Mutating a nanobody against Bacillus subtilis YjqA

The nanobody covers a surface of YjqA, an uncharacterized Bacillus subtilis protein, made up of its C-terminal helix and the neighbouring strands, loops and helical residues. The structures and binding changes described here are computational predictions, not experimental observations.

Target sequence: MGFIDGLLGNASTLSTAAVQEELAHILLEGEKVEAAFKLVRDLIVFTDKRLILVDKQGITGKKTEFQSIPYKSISRFSVETAGRFDLDSELKIWISGAELPAVSKQFKKDESIYDIQKVLAAVCM

Starting nanobody: QLQLVESGGGLVQAGGSMRLSCAASRNIENYIMGWHRQAPGKQRELVAKIFSDGTDYADSVKGRFTISRDNTKNTVYLQMNSLKVEDTAVYYCAAFDFKAVEYYWGQGTQVTVSS

Structure prediction before any mutation:
Amino acid sequence: MGFIDGLLGNASTLSTAAVQEELAHILLEGEKVEAAFKLVRDLIVFTDKRLILVDKQGITGKKTEFQSIPYKSISRFSVETAGRFDLDSELKIWISGAELPAVSKQFKKDESIYDIQKVLAAVCM
Amino acid sequence: QLQLVESGGGLVQAGGSMRLSCAASRNIENYIMGWHRQAPGKQRELVAKIFSDGTDYADSVKGRFTISRDNTKNTVYLQMNSLKVEDTAVYYCAAFDFKAVEYYWGQGTQVTVSS
């Protein structure tokens, strides 16, 4: 069980040092993790180069998808907050020219989605 | 708490050049560093930012302004060339802290471009 598996079930800002070590096989030499956010089975990672979405798949967790999105390719993003009767918030990210979102992620009702939106704004705008 | 102090502003003729400096109270390597400006009667706008080895510029200054940094001196620079009267503004140094998810701002320096 790796570090990312041990973080399942927590919705919080993660230690960047720990994420840096866990993702060493994906990161370029000198690439630095600046922020990371844990979802139920996913991890959203901001580096000094790109947005990395880590998607744990399958019951055993043996298959992991790493999706890299360069910041300059992000054309739009949106946050839909949980309503009075909704428990989940939703983050959507579009890439250049796409009509449909490249990323659509739902969050449990908490404050981390606002932090993610602020980081997106800082890196993109 | 990060402190930012701008310097280098003043009066310059149109077509001239000026270099702004922003001294930080500690290491700036892990921040998005940037310059913003606010002209009279307008909202504050991004001019340039530098993050890792990447830079980005407002369209109105692209090709005329250059942002750079010296991490050993904890200093960010804005080289402004081919200045126009429209560049007249208070220029603010800004730093985005990923850990706090928050911007820190300097007090600003006035740049006035006369025709």

Numbering is sequential along each chain, with no antibody scheme applied. Every mutation is in the binder, and each variant is compared with the baseline, meaning the best design up to that point.

Following V101N in CDR3, the complex is predicted to be less stable. Valine rests against D115, K118 and V119 of the target helix. Asparagine hydrogen bonds to D115 and still touches K118, but loses V119. The new polar bonds apparently don't repay the lost nonpolar contact, so valine stays.

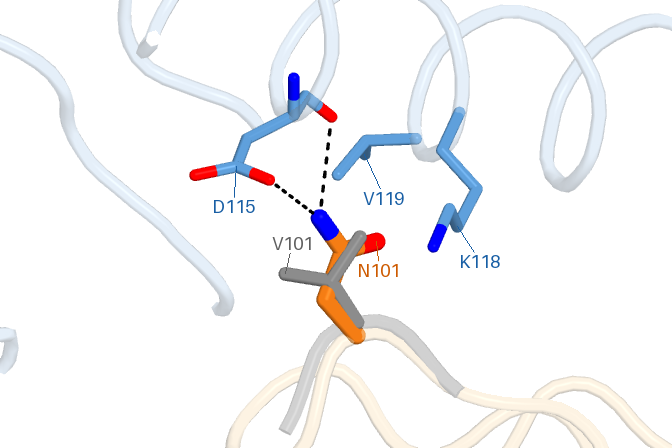
V101N beside target D115, K118 and V119, with the old side chain gray, the new one orange and target residues blue. Dashes in these pictures mark polar contacts in a single prediction; the description keeps to bonds found in a majority of the models.

The binder is changed by F96W, and what follows is a large impairment of predicted binding. This CDR3 phenylalanine lies on target V119 and A122. With tryptophan, the model finds no reliable placement for the binder. Both side chains are aromatic, so the likely difficulty is fitting a larger ring system against the helix.

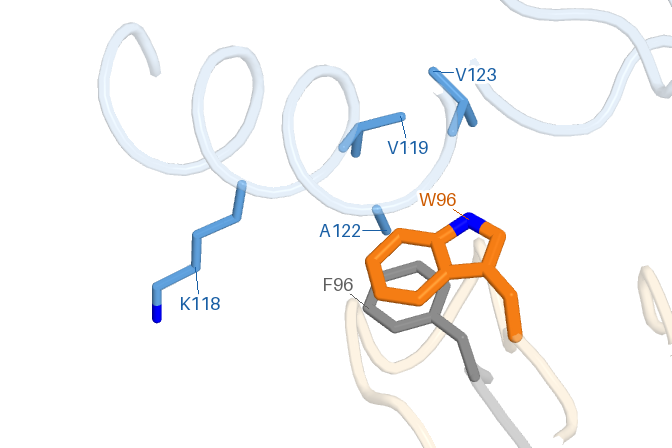
F96W with target K118, V119, A122 and V123.

With F96M and V101M in place, the binder is expected to bind far worse. Both original CDR3 residues touch target V119, and no dependable pose remains after the change. Methionine is hydrophobic but flexible, and may lack the shape supplied by a ring or a branched side chain. The two effects can't be separated here.

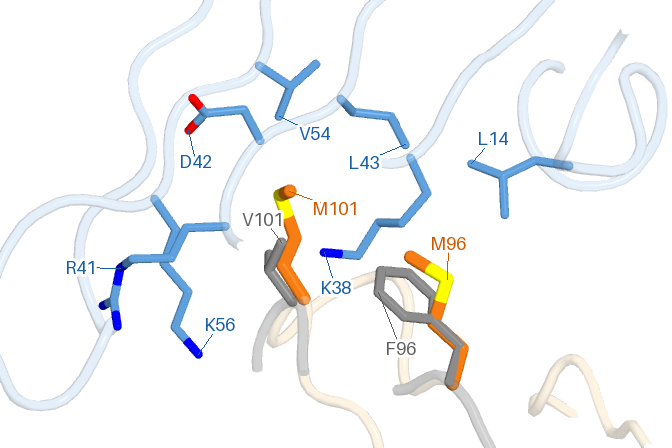
F96M and V101M, with the old binder laid onto the new pose near target residues including K38, R41, D42 and L43.

The F98K mutation severely compromises predicted affinity. F98, in CDR3, spans E34 and A35 on a target strand and V119 and V123 on the helix. The lysine variant has no trustworthy docking geometry, plausibly because a charged chain is a poor substitute for a ring covering mostly nonpolar surface, even with target E34 nearby.

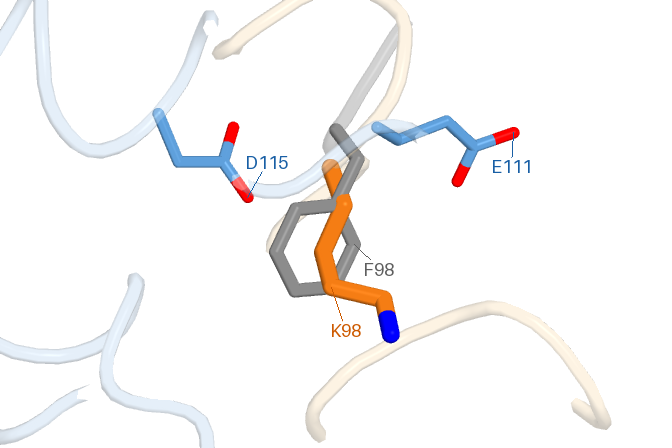
F98K, with the old binder laid onto the new pose and target E111 and D115 drawn.

Following K49Y in CDR2, the modelled complex is far less stable. The binder's K49 hydrogen bonds to the backbone of target A122 and V123, near the helix end, where exposed carbonyl oxygens suit an ammonium group. Tyrosine leaves the pose unresolved, suggesting that a neutral hydroxyl on a rigid ring can't do that job.

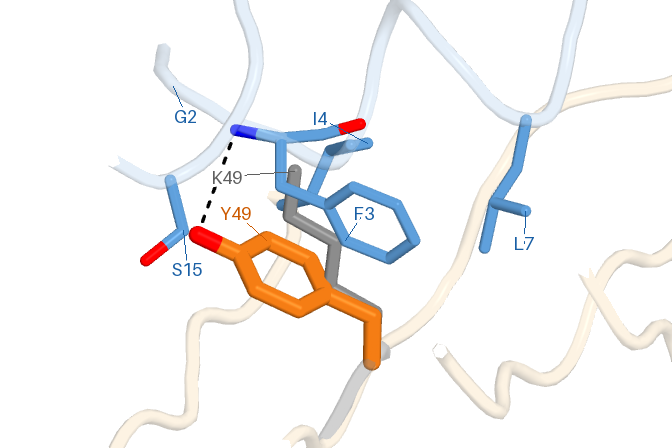
K49Y, with the old binder overlaid on the new pose near target G2, F3, I4, L7 and S15.

CDR2 is changed by F51N and S52H, and predicted binding is impaired. F51 lies against target E34 and D48, whereas asparagine offers a hydrogen bond to the D48 backbone. Histidine still touches D48 but drops serine's hydrogen bond to it. Binder D53 also ends up near the like-charged target D48. Lost ring packing and that repulsion could both contribute.

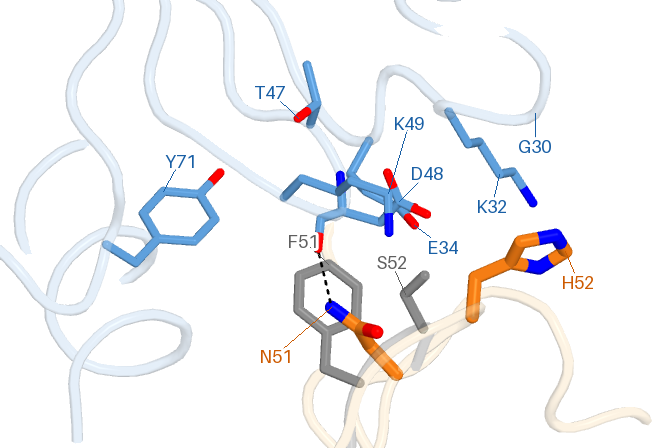
F51N and S52H among target residues including E34, T47, D48, K49 and Y71.

With K49I in place, the binder is predicted to bind far worse. Isoleucine's side chain can't replace lysine's hydrogen bonds to the backbone of target A122 and V123, and the model can't place the binder with confidence. Together with the tyrosine result, this points to a need for a charged donor at the helix end.

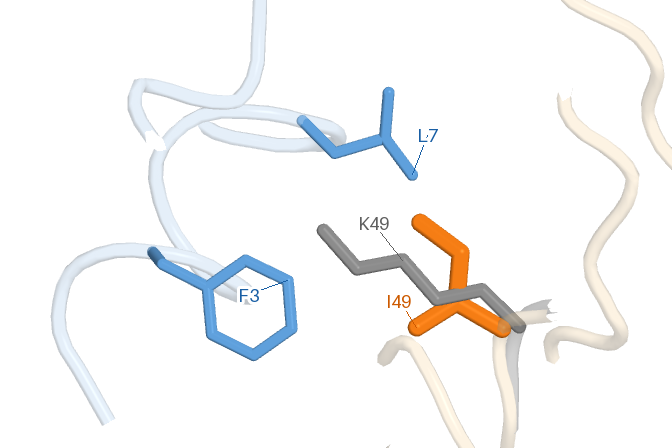
K49I, with the old binder overlaid on the new pose beside target F3 and L7.

The Y103I mutation in CDR3 compromises predicted affinity. Tyrosine only grazes target A122, and isoleucine makes no persistent contact, so the local change explains little. Elsewhere, binder N30 loses its hydrogen bond to target K32 and binder D53 its salt bridge to target K49, although some new packing appears. Tyrosine may help indirectly by supporting the loop's shape.

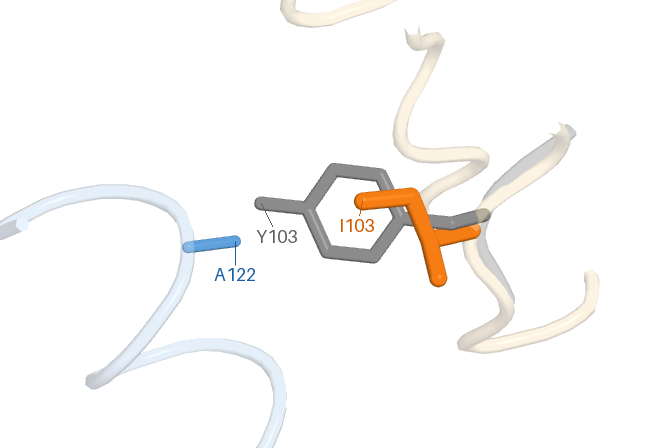
Y103I with target A122.

Following D56E in CDR2, the computed complex is less stable. Aspartate forms a salt bridge with target K72, which glutamate hardly touches. Several hydrogen bonds shift too, with binder K49 trading the backbone of target V123 for that of M125. The charge is unchanged, so the extra methylene probably misplaces the carboxylate.

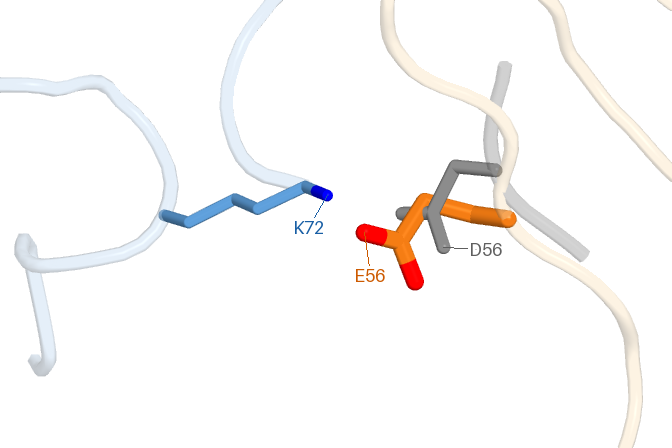
D56E with target K72.

The binder is changed by K49V and F51I, and predicted binding falls sharply. The original CDR2 pair bonds to the backbone of target A122 and V123 and covers E34 and D48. Branched aliphatic replacements offer neither the amine nor the ring, and no reliable pose emerges. Either loss could be responsible.

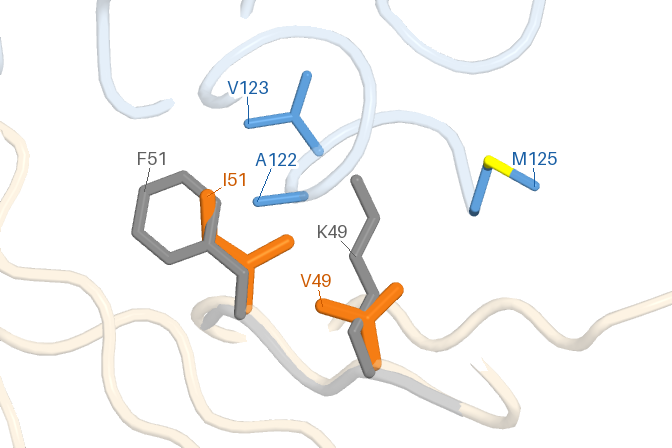
K49V and F51I, with the old binder laid onto the new pose near target A122, V123 and M125.

With K49V and D53Y in place, the binder is expected to bind far worse. This removes both the lysine at the helix end and the CDR2 aspartate that pairs with the target's own K49. The pose is too uncertain to interpret. Losing the binder's lysine is the leading suspect, given the single mutations there, but valine is not tested alone.

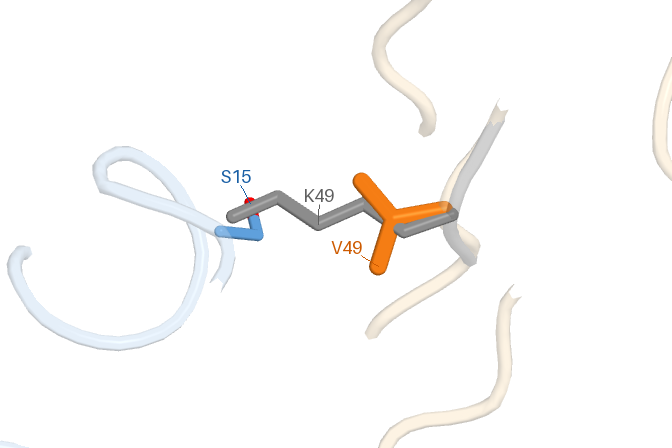
K49V, with the old binder overlaid on the new pose and target S15 drawn.

The N30H and V101I mutations together boost predicted affinity. In CDR1, asparagine hydrogen bonds to target K32, while histidine stays against K32 and both touches and hydrogen bonds to E34. In CDR3, isoleucine keeps valine's contacts with target D115, K118 and V119 and reaches F37 as well. Either extension could explain the gain, and both mutations enter the baseline.

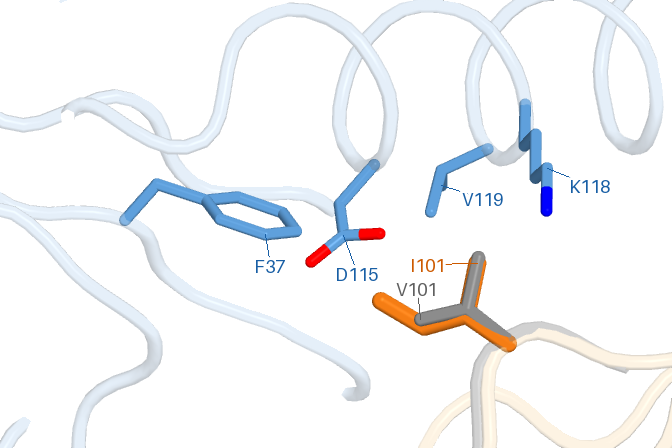
V101I with target F37, D115, K118 and V119.

Following S52R and D53Q in CDR2, the complex is predicted to be less stable than this new baseline. There, S52 hydrogen bonds to target D48 and K49, and D53 only brushes that lysine. Arginine forms a salt bridge with D48 and bonds to the backbone of target G30, while glutamine bonds to target K49. However, binder F51 loses target E34 and binder F98 loses A35, so the longer side chains may disturb neighbouring packing.

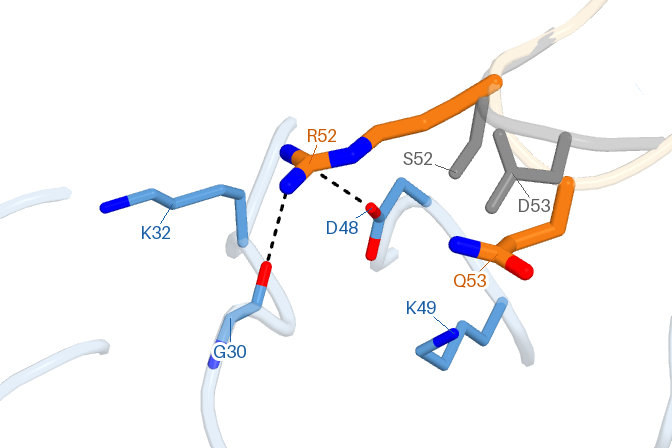
S52R and D53Q with target G30, K32, D48 and K49.

The binder is changed by F51K, and the result is a large loss of predicted binding. In the baseline, this CDR2 ring contacts target E34, T47, D48 and Y71, whereas lysine touches only V123. Binder H30 also loses target E34, and binder K49 its bond to V123. Despite the nearby acids, this spot seems to favor a broad ring over a positive charge.

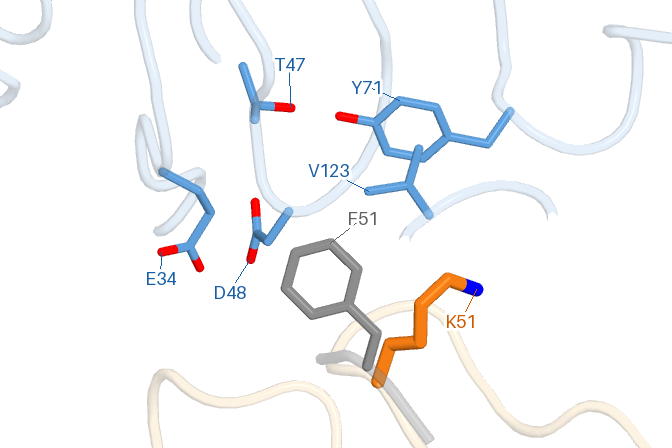
F51K with target E34, T47, D48, Y71 and V123.

With E29D in CDR1, the binder is expected to bind about the same. Glutamate makes only glancing contact with target K32, and the shorter aspartate has no lasting partner. A few contacts elsewhere lapse without evident cost, suggesting some tolerance at this edge. The baseline keeps E29.

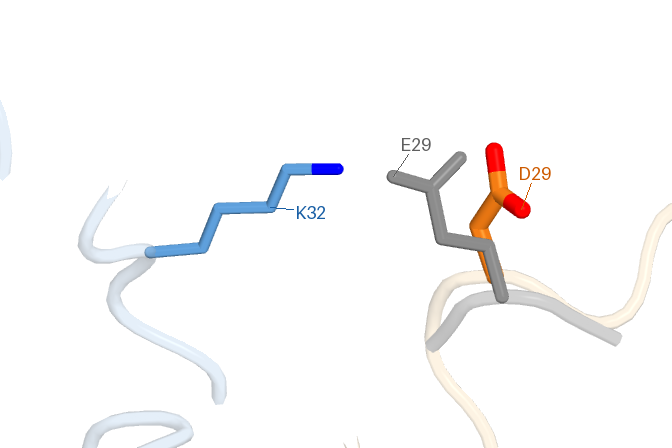
E29D with target K32.

The D97S mutation slightly boosts predicted affinity. The position lies between F96 and F98 in CDR3, but neither aspartate nor serine consistently touches the target, so the contacts don't explain the gain. An effect on loop conformation is possible. Serine is carried into the baseline.

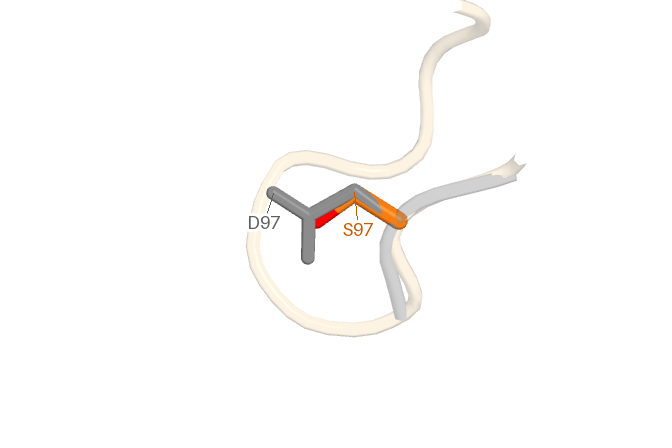
D97S, with no target residue close enough to be drawn.

Following S52G in CDR2, the modelled complex is about equally stable. Serine's hydrogen bond to target D48 disappears, and glycine scarcely reaches that residue. Meanwhile, binder F51 gains contact with target Y71 and V123, and the backbone of binder T55 bonds to target K72. These changes may offset one another, and S52 stays.

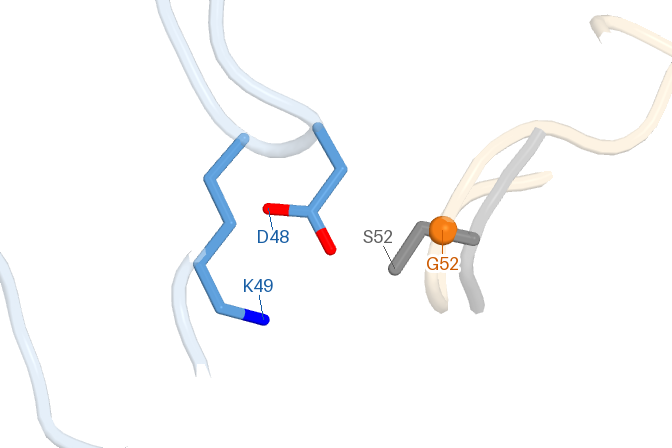
S52G with target D48 and K49.

The binder is changed by G54D, and what follows is a slight enhancement of predicted binding. This CDR2 glycine has no regular target contact, while aspartate forms a salt bridge with target K72. The added charge pair is the likely source of the small gain, and the mutation is kept.

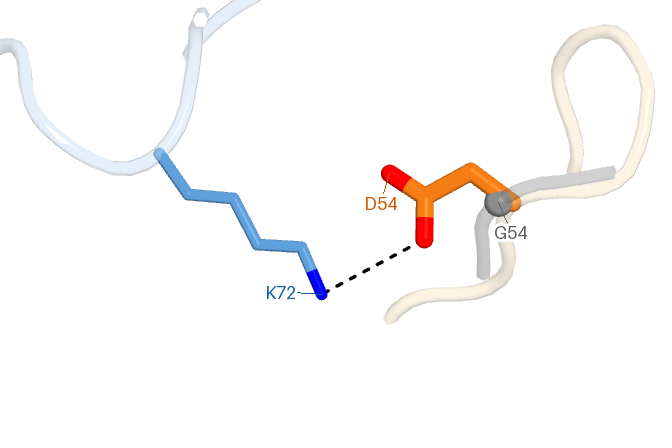
G54D with target K72.

The best design overall carries N30H, G54D, D97S and V101I. It is predicted to bind far better than the start, and its interface is modelled with confidence.

Final nanobody: QLQLVESGGGLVQAGGSMRLSCAASRNIEHYIMGWHRQAPGKQRELVAKIFSDDTDYADSVKGRFTISRDNTKNTVYLQMNSLKVEDTAVYYCAAFSFKAIEYYWGQGTQVTVSS

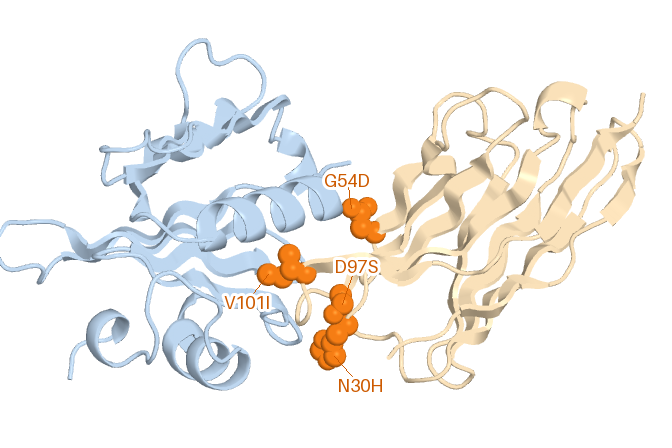
The final complex, with the target pale blue, the binder pale orange and side chains that differ from the start as orange spheres.

For this surface of YjqA, the predictions favor a closely fitted hydrophobic centre. Binder I32, F96 and F98 together cover target V119, A122 and V123, and a branched nonpolar residue at 101 continues along the helix, with isoleucine also reaching target F37. They favor lysine at binder position 49, bonding to the backbone at the helix end, and phenylalanine at 51, lying against target E34 and D48.

Around that centre, the predictions favor a well-placed aspartate facing target K72, supplied by binder position 56 at the start and by 54 in the final design. Histidine at 30 pairs with target E34, though its benefit is only seen together with I101. Tyrosine at 103 and, slightly, serine at 97 are preferred despite little direct contact, while aspartate at 29 and glycine at 52 are tolerated.

The changes to avoid, on these predictions, are replacing binder K49, putting lysine in place of F51 or F98, enlarging F96 to tryptophan, introducing a polar asparagine at 101 and lengthening D56. Extra polar contacts appear to help only when the existing packing survives.